The target is the nickel-type superoxide dismutase maturation protease from Actinomycetes.

Target sequence: MGATGDSAAPELRGPLVTVLVTGPSMVPTLRHGDSVLVRTGGRAVRPGDVVVAVFRSRPDLLVVKRAVRPQDGGWWLRGDNDLVADDSRAYGVADVRGRVLVRYWPRPGRMRRRRI

Starting nanobody, numbered sequentially along the chain: EVQLVESGGGLVQPGGSLRLSCAASGRTSRIYIMAWYRQAPGKGRELVAGILNIGITNYADSVKGRFTISRDNAKNTLYLQMNSLRPEDTAVYYCAALVRPLGVFALSDEEGYDYWGQGTLVTVSS

Here is the predicted structure of the unmutated complex.
């Protein structure tokens, strides 16, 4: 998912925000063109959550990835698509902006936990 | 190409109840998010409550526990049940609809909604 603003990643305003997924990094969990509902605040992020975040090395991009582990006051993130490494492997630690609750478009569905 | 028509406003005493309706017509098969906004005299419009096509809701803090948003997707109708009304709830109430996904969208992003009704006045006064 790429940036939608001119200079910095958009701020997620309010407790619930919808976000349009771009790019293939979360296939098969999320596909380009899916819309997701994101909660800001609420419970703390846990390993396995799908999150909306900003890599510290790329402050202009809002991304959707899976949280792997806490690191340096932020999170190490990974995409679900094993063929794509545009996540913490390339960019390091991210700061989480919200948790993805559901995919509501084009087909509603809850985010399944990634299986090992 | 969606028209929204609100109804159900009126004069009510403090502590009373009203139910607002918003009938959607036209190309209504793809309404993703609907919301109630309100505008008190001399103030900007503010989000009251929003509801996704899958039934997930969000409320302004000032109305939580008193107002209930719902939608009937078969009738393409949005409702707002307002209980325990207070004088500060006096406003014109507007129905709004978003018919397509946006990149990043907060339900409070007034400018993101595609269609708006003309409003229905609610007056809470003794």
């Amino acid at each position: 998912m790429g940036a939608t603003g001119d200079s910095a990643a958009p701020e997620l305003r309010g407790p619930l925000v919808t976000v349009l997924v771009t790019g293939p990094s979360m296939v098969p969990t999320l596909r380009h063109g899916d819309s997701v509902l994101v909660r800001t605040g609420g419970r703390a992020v846990r390993p396995g959550d799908v999150v909306v975040a900003v890599f510290r090395s790329r402050p202009d991009l809002l991304v959707v990835k899976r949280a792997v582990r806490p690191q340096d006051g932020g999170w190490w993130l990974r995409g679900d698509n094993d063929l794509v490494a545009d996540d913490s492997r390339a960019y390091g630690v991210a700061d989480v902006r919200g948790r993805v609750l559901v995919r509501y478009w084009p087909r509603p569905g809850r985010m399944r936990r990634r299986r090992i | 190409e969606v028209q929204l028509v609100e109804s159900g406003g009126g004069l009510v005493q403090p502590g009373g109840s009203l139910r607002l309706s918003c009938a959607a017509s036209g190309r209504t098969s793809r309404i993703y998010i609907m919301a109630w906004y309100r505008q008190a005299p001399g103030k900007g419009r503010e989000l009251v409550a929003g509801i996704l096509n899958i039934g997930i809701t969000n409320y302004a803090d000032s109305v939580k526990g008193r107002f209930t948003i719902s939608r009937d997707n078969a009738k393409n109708t949005l409702y707002l049940q307002m209980n325990s009304l207070r004088p500060e709830d006096t406003a014109v109430y507007y129905c709004a609809a978003l018919v397509r996904p946006l990149g990043v969208f907060a339900l409070s992003d007034e400018e993101g909604y595609d269609y708006w009704g003309q409003g229905t006045l609610v007056t809470v006064s003794s």

All structures and changes in binding described here are computed predictions, not measurements.

Q: What does Leu102→Thr, in the binder's CDR3 loop, do to the starting design?

A: Predicted binding is weaker, so the start remains the running best. Leucine only grazes the target's Val19 and Leu20, and the threonine variant cannot be placed reliably, so the contacts leave the loss unexplained.

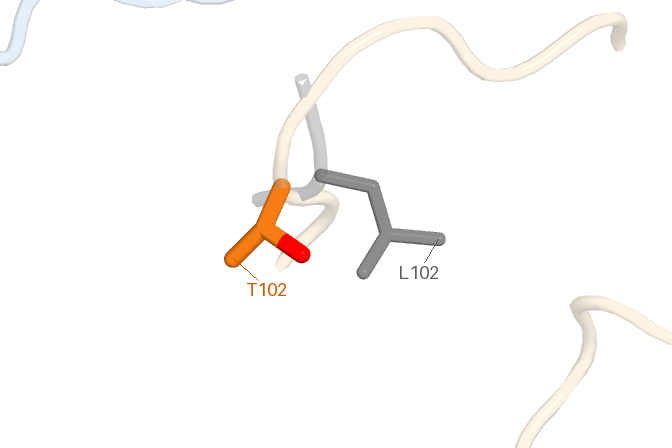
Leu102→Thr, with the old side chain gray and the new one orange; target residues, blue in close-ups, are too distant to appear here. In every panel, a dashed line is a polar contact in that particular model; the discussion ignores those that don't recur across predictions.

Q: How does Ile56→Leu, in CDR2, fare?

A: It scores below the running best. Isoleucine rests against the target's Leu37, while the leucine variant has no dependable pose. The two are equally large and hydrophobic, so the position of the branch may matter.

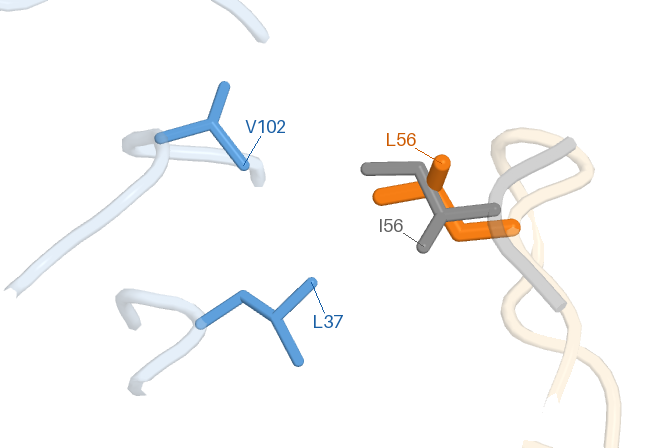
Ile56→Leu beside the target's Leu37 and Val102.

Q: Back in CDR3, what comes of Leu102→Ala?

A: The predicted effect is negative, and leucine stays. The variant's placement is uncertain, but alanine is nonpolar, so added polarity cannot account for both losses at this position.

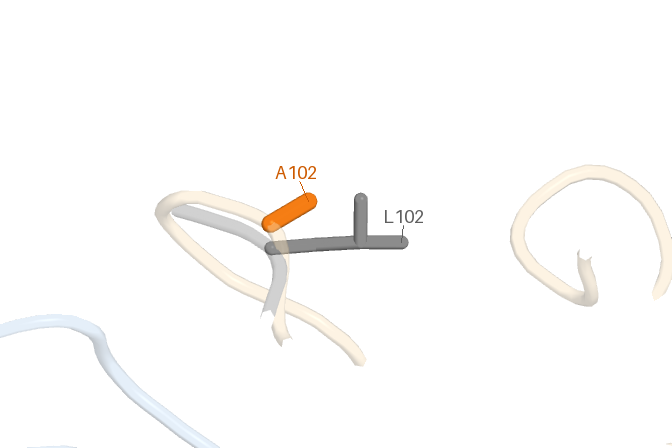
Leu102→Ala, with no target residue near enough to draw.

Q: And a charge at that position, Leu102→Asp?

A: This is predicted to be harmful too, again without a trustworthy pose. All three replacements give up hydrophobic bulk, which may support the loop despite leucine's faint contact with the target.

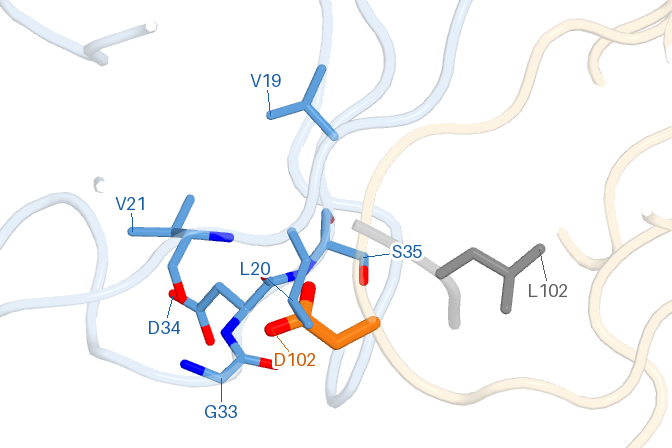
Leu102→Asp laid onto the earlier pose, near the target's Val19, Leu20 and Asp34.

Q: What happens next door, with Pro101→Tyr?

A: The variant scores below the running best. Proline lies against the target's Trp105, and no reliable arrangement emerges for tyrosine. Its large, rigid ring may be hard to accommodate.

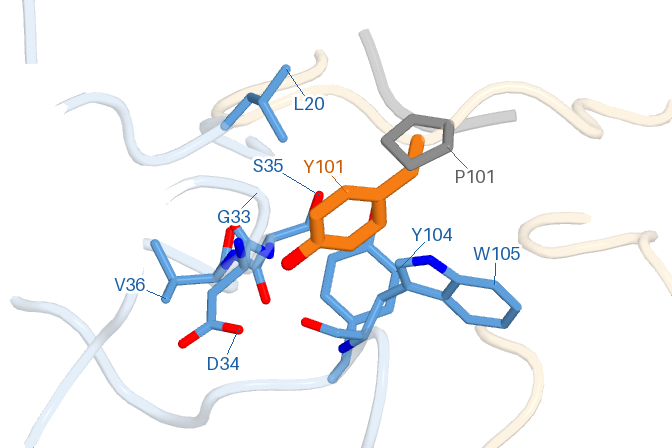
Pro101→Tyr laid onto the earlier pose, near the target's Leu20, Tyr104 and Trp105.

Q: What is the effect of Asn58→Glu in CDR2?

A: The predicted effect is positive, and Glu58 joins the running best. Asparagine contacts the target's Leu16, whereas glutamate meets the adjacent loop residue, Pro15. No salt bridge appears, so the longer reach may matter more than the charge.

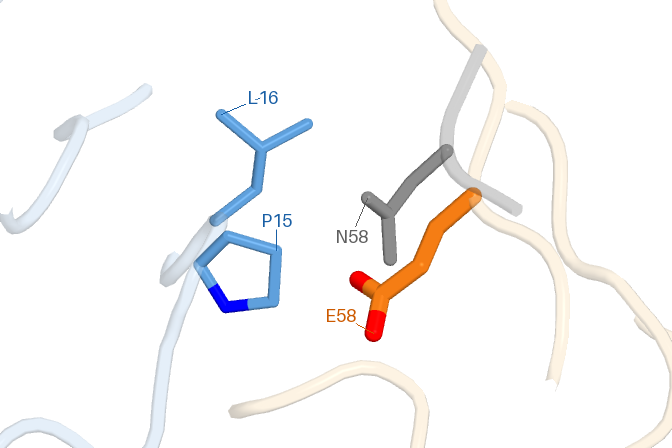
Asn58→Glu beside the target's Pro15 and Leu16.

Q: How does adding a hydroxyl in CDR3, Ala106→Ser, turn out?

A: Predicted binding is stronger, and the change is kept. Alanine only brushes the target's Arg13 and Leu16. Serine settles against Arg13 and hydrogen-bonds to its backbone, probably securing this target loop with little added bulk.

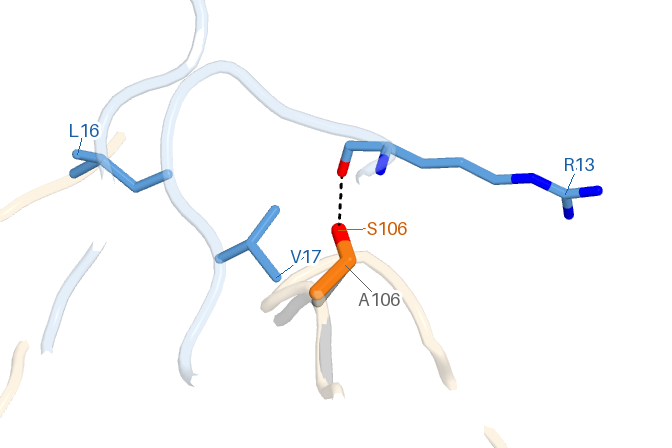
Ala106→Ser with the target's Arg13, Leu16 and Val17.

Q: What follows from Gly103→Phe, also in CDR3?

A: It scores far above the running best and takes its place. Glycine offers a backbone hydrogen bond to the backbone of the target's Leu20. Phenylalanine preserves that bond and lays its ring against the target's Pro10 and Leu62. The gain likely comes from covering nonpolar surface that glycine cannot reach.

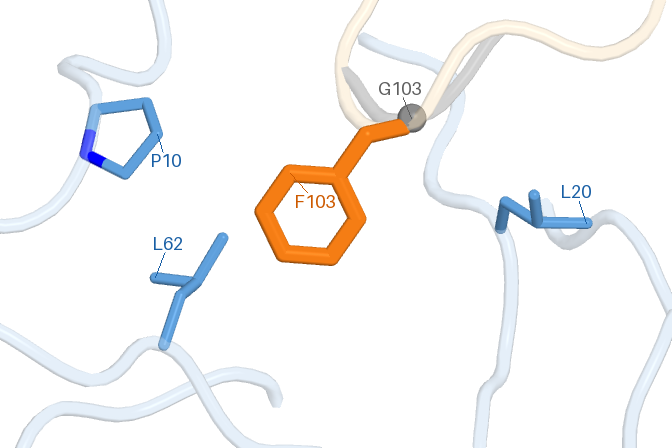
Gly103→Phe with the target's Pro10, Leu20 and Leu62.

Q: What about the neighboring binder change, Val104→Lys?

A: Predicted binding is much weaker, so valine stays. Valine sits against the target's Pro10 and Leu12. Lysine keeps the Leu12 contact and hydrogen-bonds to the backbone of Glu11, but leaves Pro10. The binder's Arg30, Tyr32 and Asn53 also lose interactions with the target's Trp105. The new bond apparently cannot repay the lost nonpolar fit and the wider disturbance.

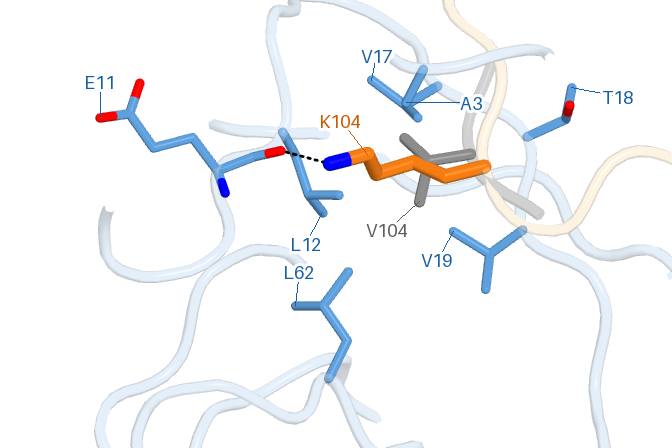
Val104→Lys near the target's Glu11, Leu12 and Leu62.

Q: In CDR1, what does Ile33→His do?

A: It is predicted to be very harmful and is dropped. Isoleucine scarcely reaches the target's Thr18 and Tyr104, while histidine presses against Tyr104 and hydrogen-bonds to it. However, the binder's Leu52 loses its contact with that tyrosine, and its Arg30 and Tyr32 lose interactions with the target's Trp105. Histidine seems to gain its hold at its neighbors' expense.

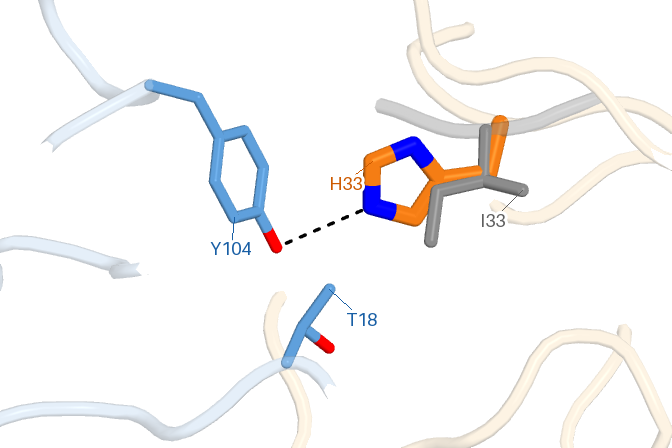
Ile33→His with the target's Thr18 and Tyr104.

Q: How does Tyr32→Leu, in the same loop, compare?

A: The change is predicted to be helpful and is carried forward. Tyrosine contacts the target's Tyr104 and Trp105, with a hydrogen bond to the latter. Leucine retains only nonpolar contact with Trp105, which the binder's Arg30 and Asn53 no longer lean on. These losses do not explain the gain, though a smaller side chain may sit more comfortably.

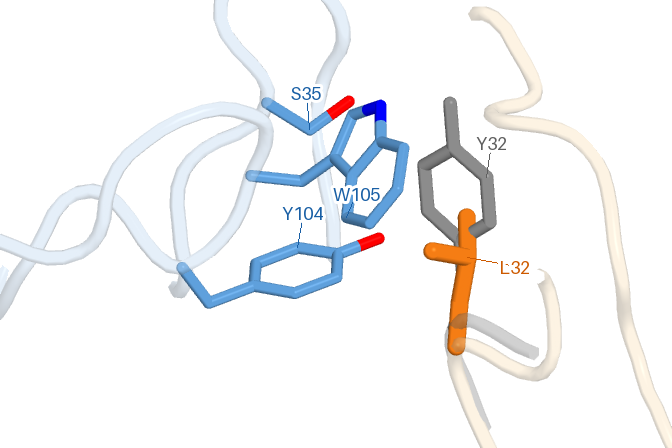
Tyr32→Leu with the target's Ser35, Tyr104 and Trp105.

Q: What if that position changes again, with Leu32→Trp?

A: It scores far below the running best, which keeps leucine. Tryptophan reaches the target's Tyr104 as well as Trp105, and the binder's Ser106 gains contact with the target's Arg13. But the hydrogen bond from the binder's Asn53 to the backbone of the target's Tyr104 disappears. Since leucine also outranks tyrosine, large rings may crowd this spot.

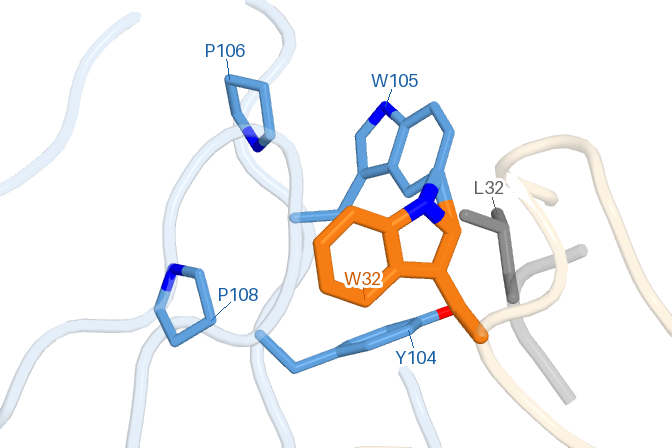
Leu32→Trp near the target's Tyr104, Trp105, Pro106 and Pro108.

Q: Returning to CDR3, what comes of Ser106→Leu?

A: The predicted effect is strongly negative, and serine is retained. Leucine touches the target's Arg13 and Val17, but its side chain cannot make serine's hydrogen bond to the Arg13 backbone. Serine outranks both alanine and leucine, which points to its hydroxyl as the useful feature.

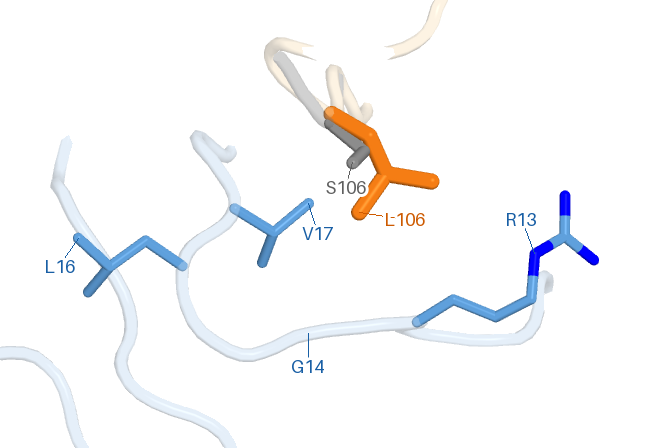
Ser106→Leu with the target's Arg13, Gly14, Leu16 and Val17.

Q: Where does Pro101→Leu leave the design?

A: It is predicted to be harmless but no help, so proline stays. In the running best, proline now lies against the target's Leu20. Leucine touches both Leu20 and Trp105, while the binder's Asn53 loses its bond to the target's Tyr104. These effects may cancel, and leucine may be easier to fit here than tyrosine.

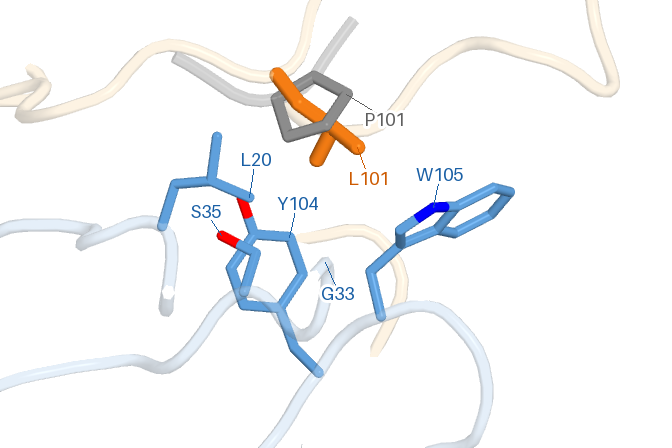
Pro101→Leu near the target's Leu20, Tyr104 and Trp105.

Q: What does a ring in CDR2, Ile56→Tyr, bring?

A: Predicted binding is about the same, and isoleucine remains. Tyrosine keeps the contact with the target's Leu37 and extends to its Leu101 and Val102, while the binder's Leu32 reaches the target's Tyr104. Perhaps offsetting this, the binder's Asn53 and Phe105 lose hydrogen bonding to the target. Given leucine's poorer result here, shape seems to count for more than size.

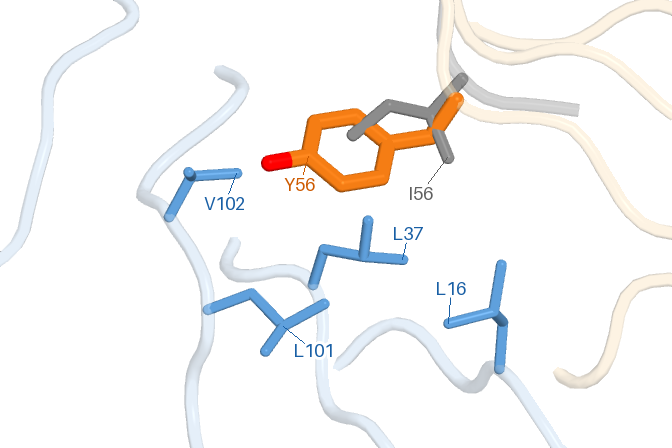
Ile56→Tyr with the target's Leu16, Leu37, Leu101 and Val102.

Q: And the same substitution nearby, Ile54→Tyr?

A: This trial scores far below the running best and is set aside. Isoleucine contacts the target's Tyr104 and Pro108, but tyrosine keeps only Pro108. A compact, branched side chain probably fits against this pair better than a long, flat one.

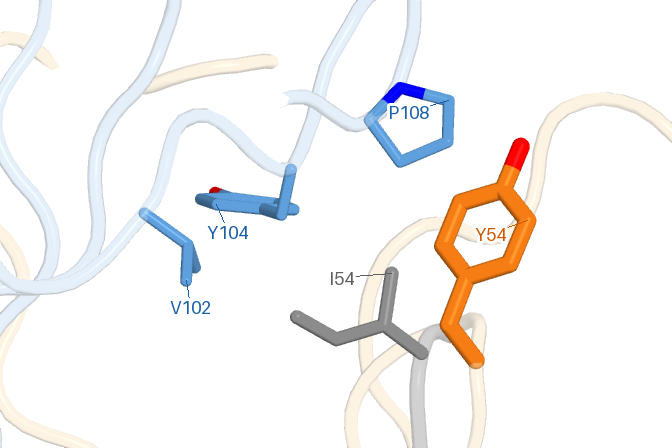
Ile54→Tyr with the target's Val102, Tyr104 and Pro108.

Q: How does CDR3 respond to Phe105→Asn?

A: Predicted binding is weaker, so phenylalanine stays. Both residues hydrogen-bond through their backbone to the target's Thr18, and the binder's Glu58 even gains contact with the target's Leu16. The contacts do not account for the loss, though asparagine may be less suited to pairing with a strand.

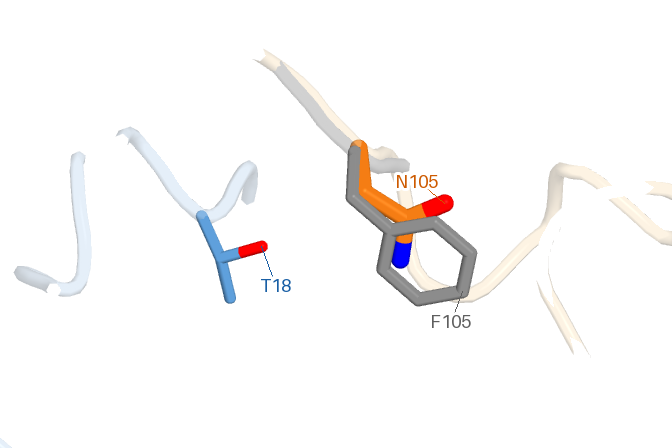
Phe105→Asn beside the target's Thr18.

Q: What results from Leu107→Thr, further along CDR3?

A: The change is predicted to be very harmful and is not kept. Leucine only skims the target's Leu16, yet the threonine variant cannot be positioned with confidence. The cause is unclear, but leucine may help hold the loop in shape.

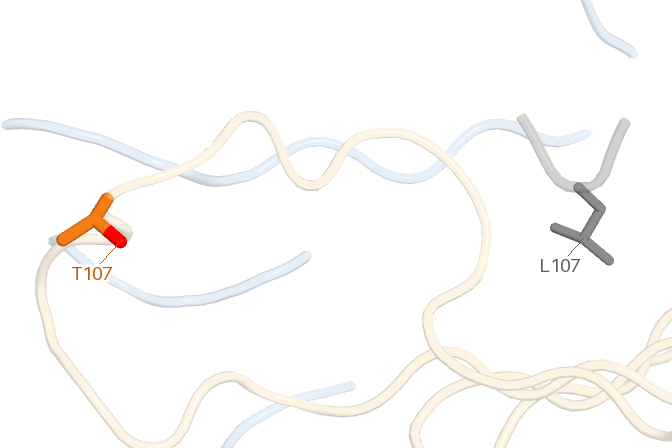
Leu107→Thr laid onto the earlier pose, with no target residue near enough to draw.

The best design overall carries Tyr32→Leu/Asn58→Glu/Gly103→Phe/Ala106→Ser. Its predicted binding is far stronger than the start's, and its interface is modelled with confidence.

Final sequence: EVQLVESGGGLVQPGGSLRLSCAASGRTSRILIMAWYRQAPGKGRELVAGILNIGITEYADSVKGRFTISRDNAKNTLYLQMNSLRPEDTAVYYCAALVRPLFVFSLSDEEGYDYWGQGTLVTVSS

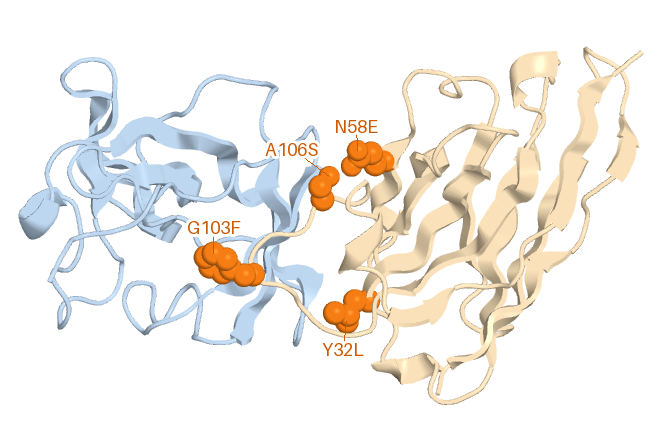
The final complex, with the target pale blue, the binder pale orange and the side chains that differ from the start as orange spheres.

The predictions favor a binder whose CDR3 backbone pairs with a target strand, through binder positions 103 and 105 and the target's Leu20 and Thr18. Around that pairing, they favor an aromatic ring at 103 against the target's Pro10, and a nonpolar valine at 104 against its Pro10 and Leu12. Phenylalanine is preferred to asparagine at 105. The target's Arg13 is held by a small hydrogen-bonding serine at binder position 106 and by a salt bridge from the binder's Asp109, which no trial varies.

Elsewhere, the modelled interface rests largely on the binder's aliphatic Leu32, Leu52, Ile54 and Ile56, which cover the target's Leu37, Tyr104, Trp105 and Pro108. The binder's Asn53 adds a hydrogen bond to the backbone of the target's Tyr104, and its Glu58 reaches the target's Pro15.

In the binder, the predictions disfavor large rings at 32, 54 and 101, histidine at 33, lysine at 104, and leucine at 56 or 106. They also disfavor smaller or more polar replacements for Leu102 and Leu107, however lightly those residues touch the target.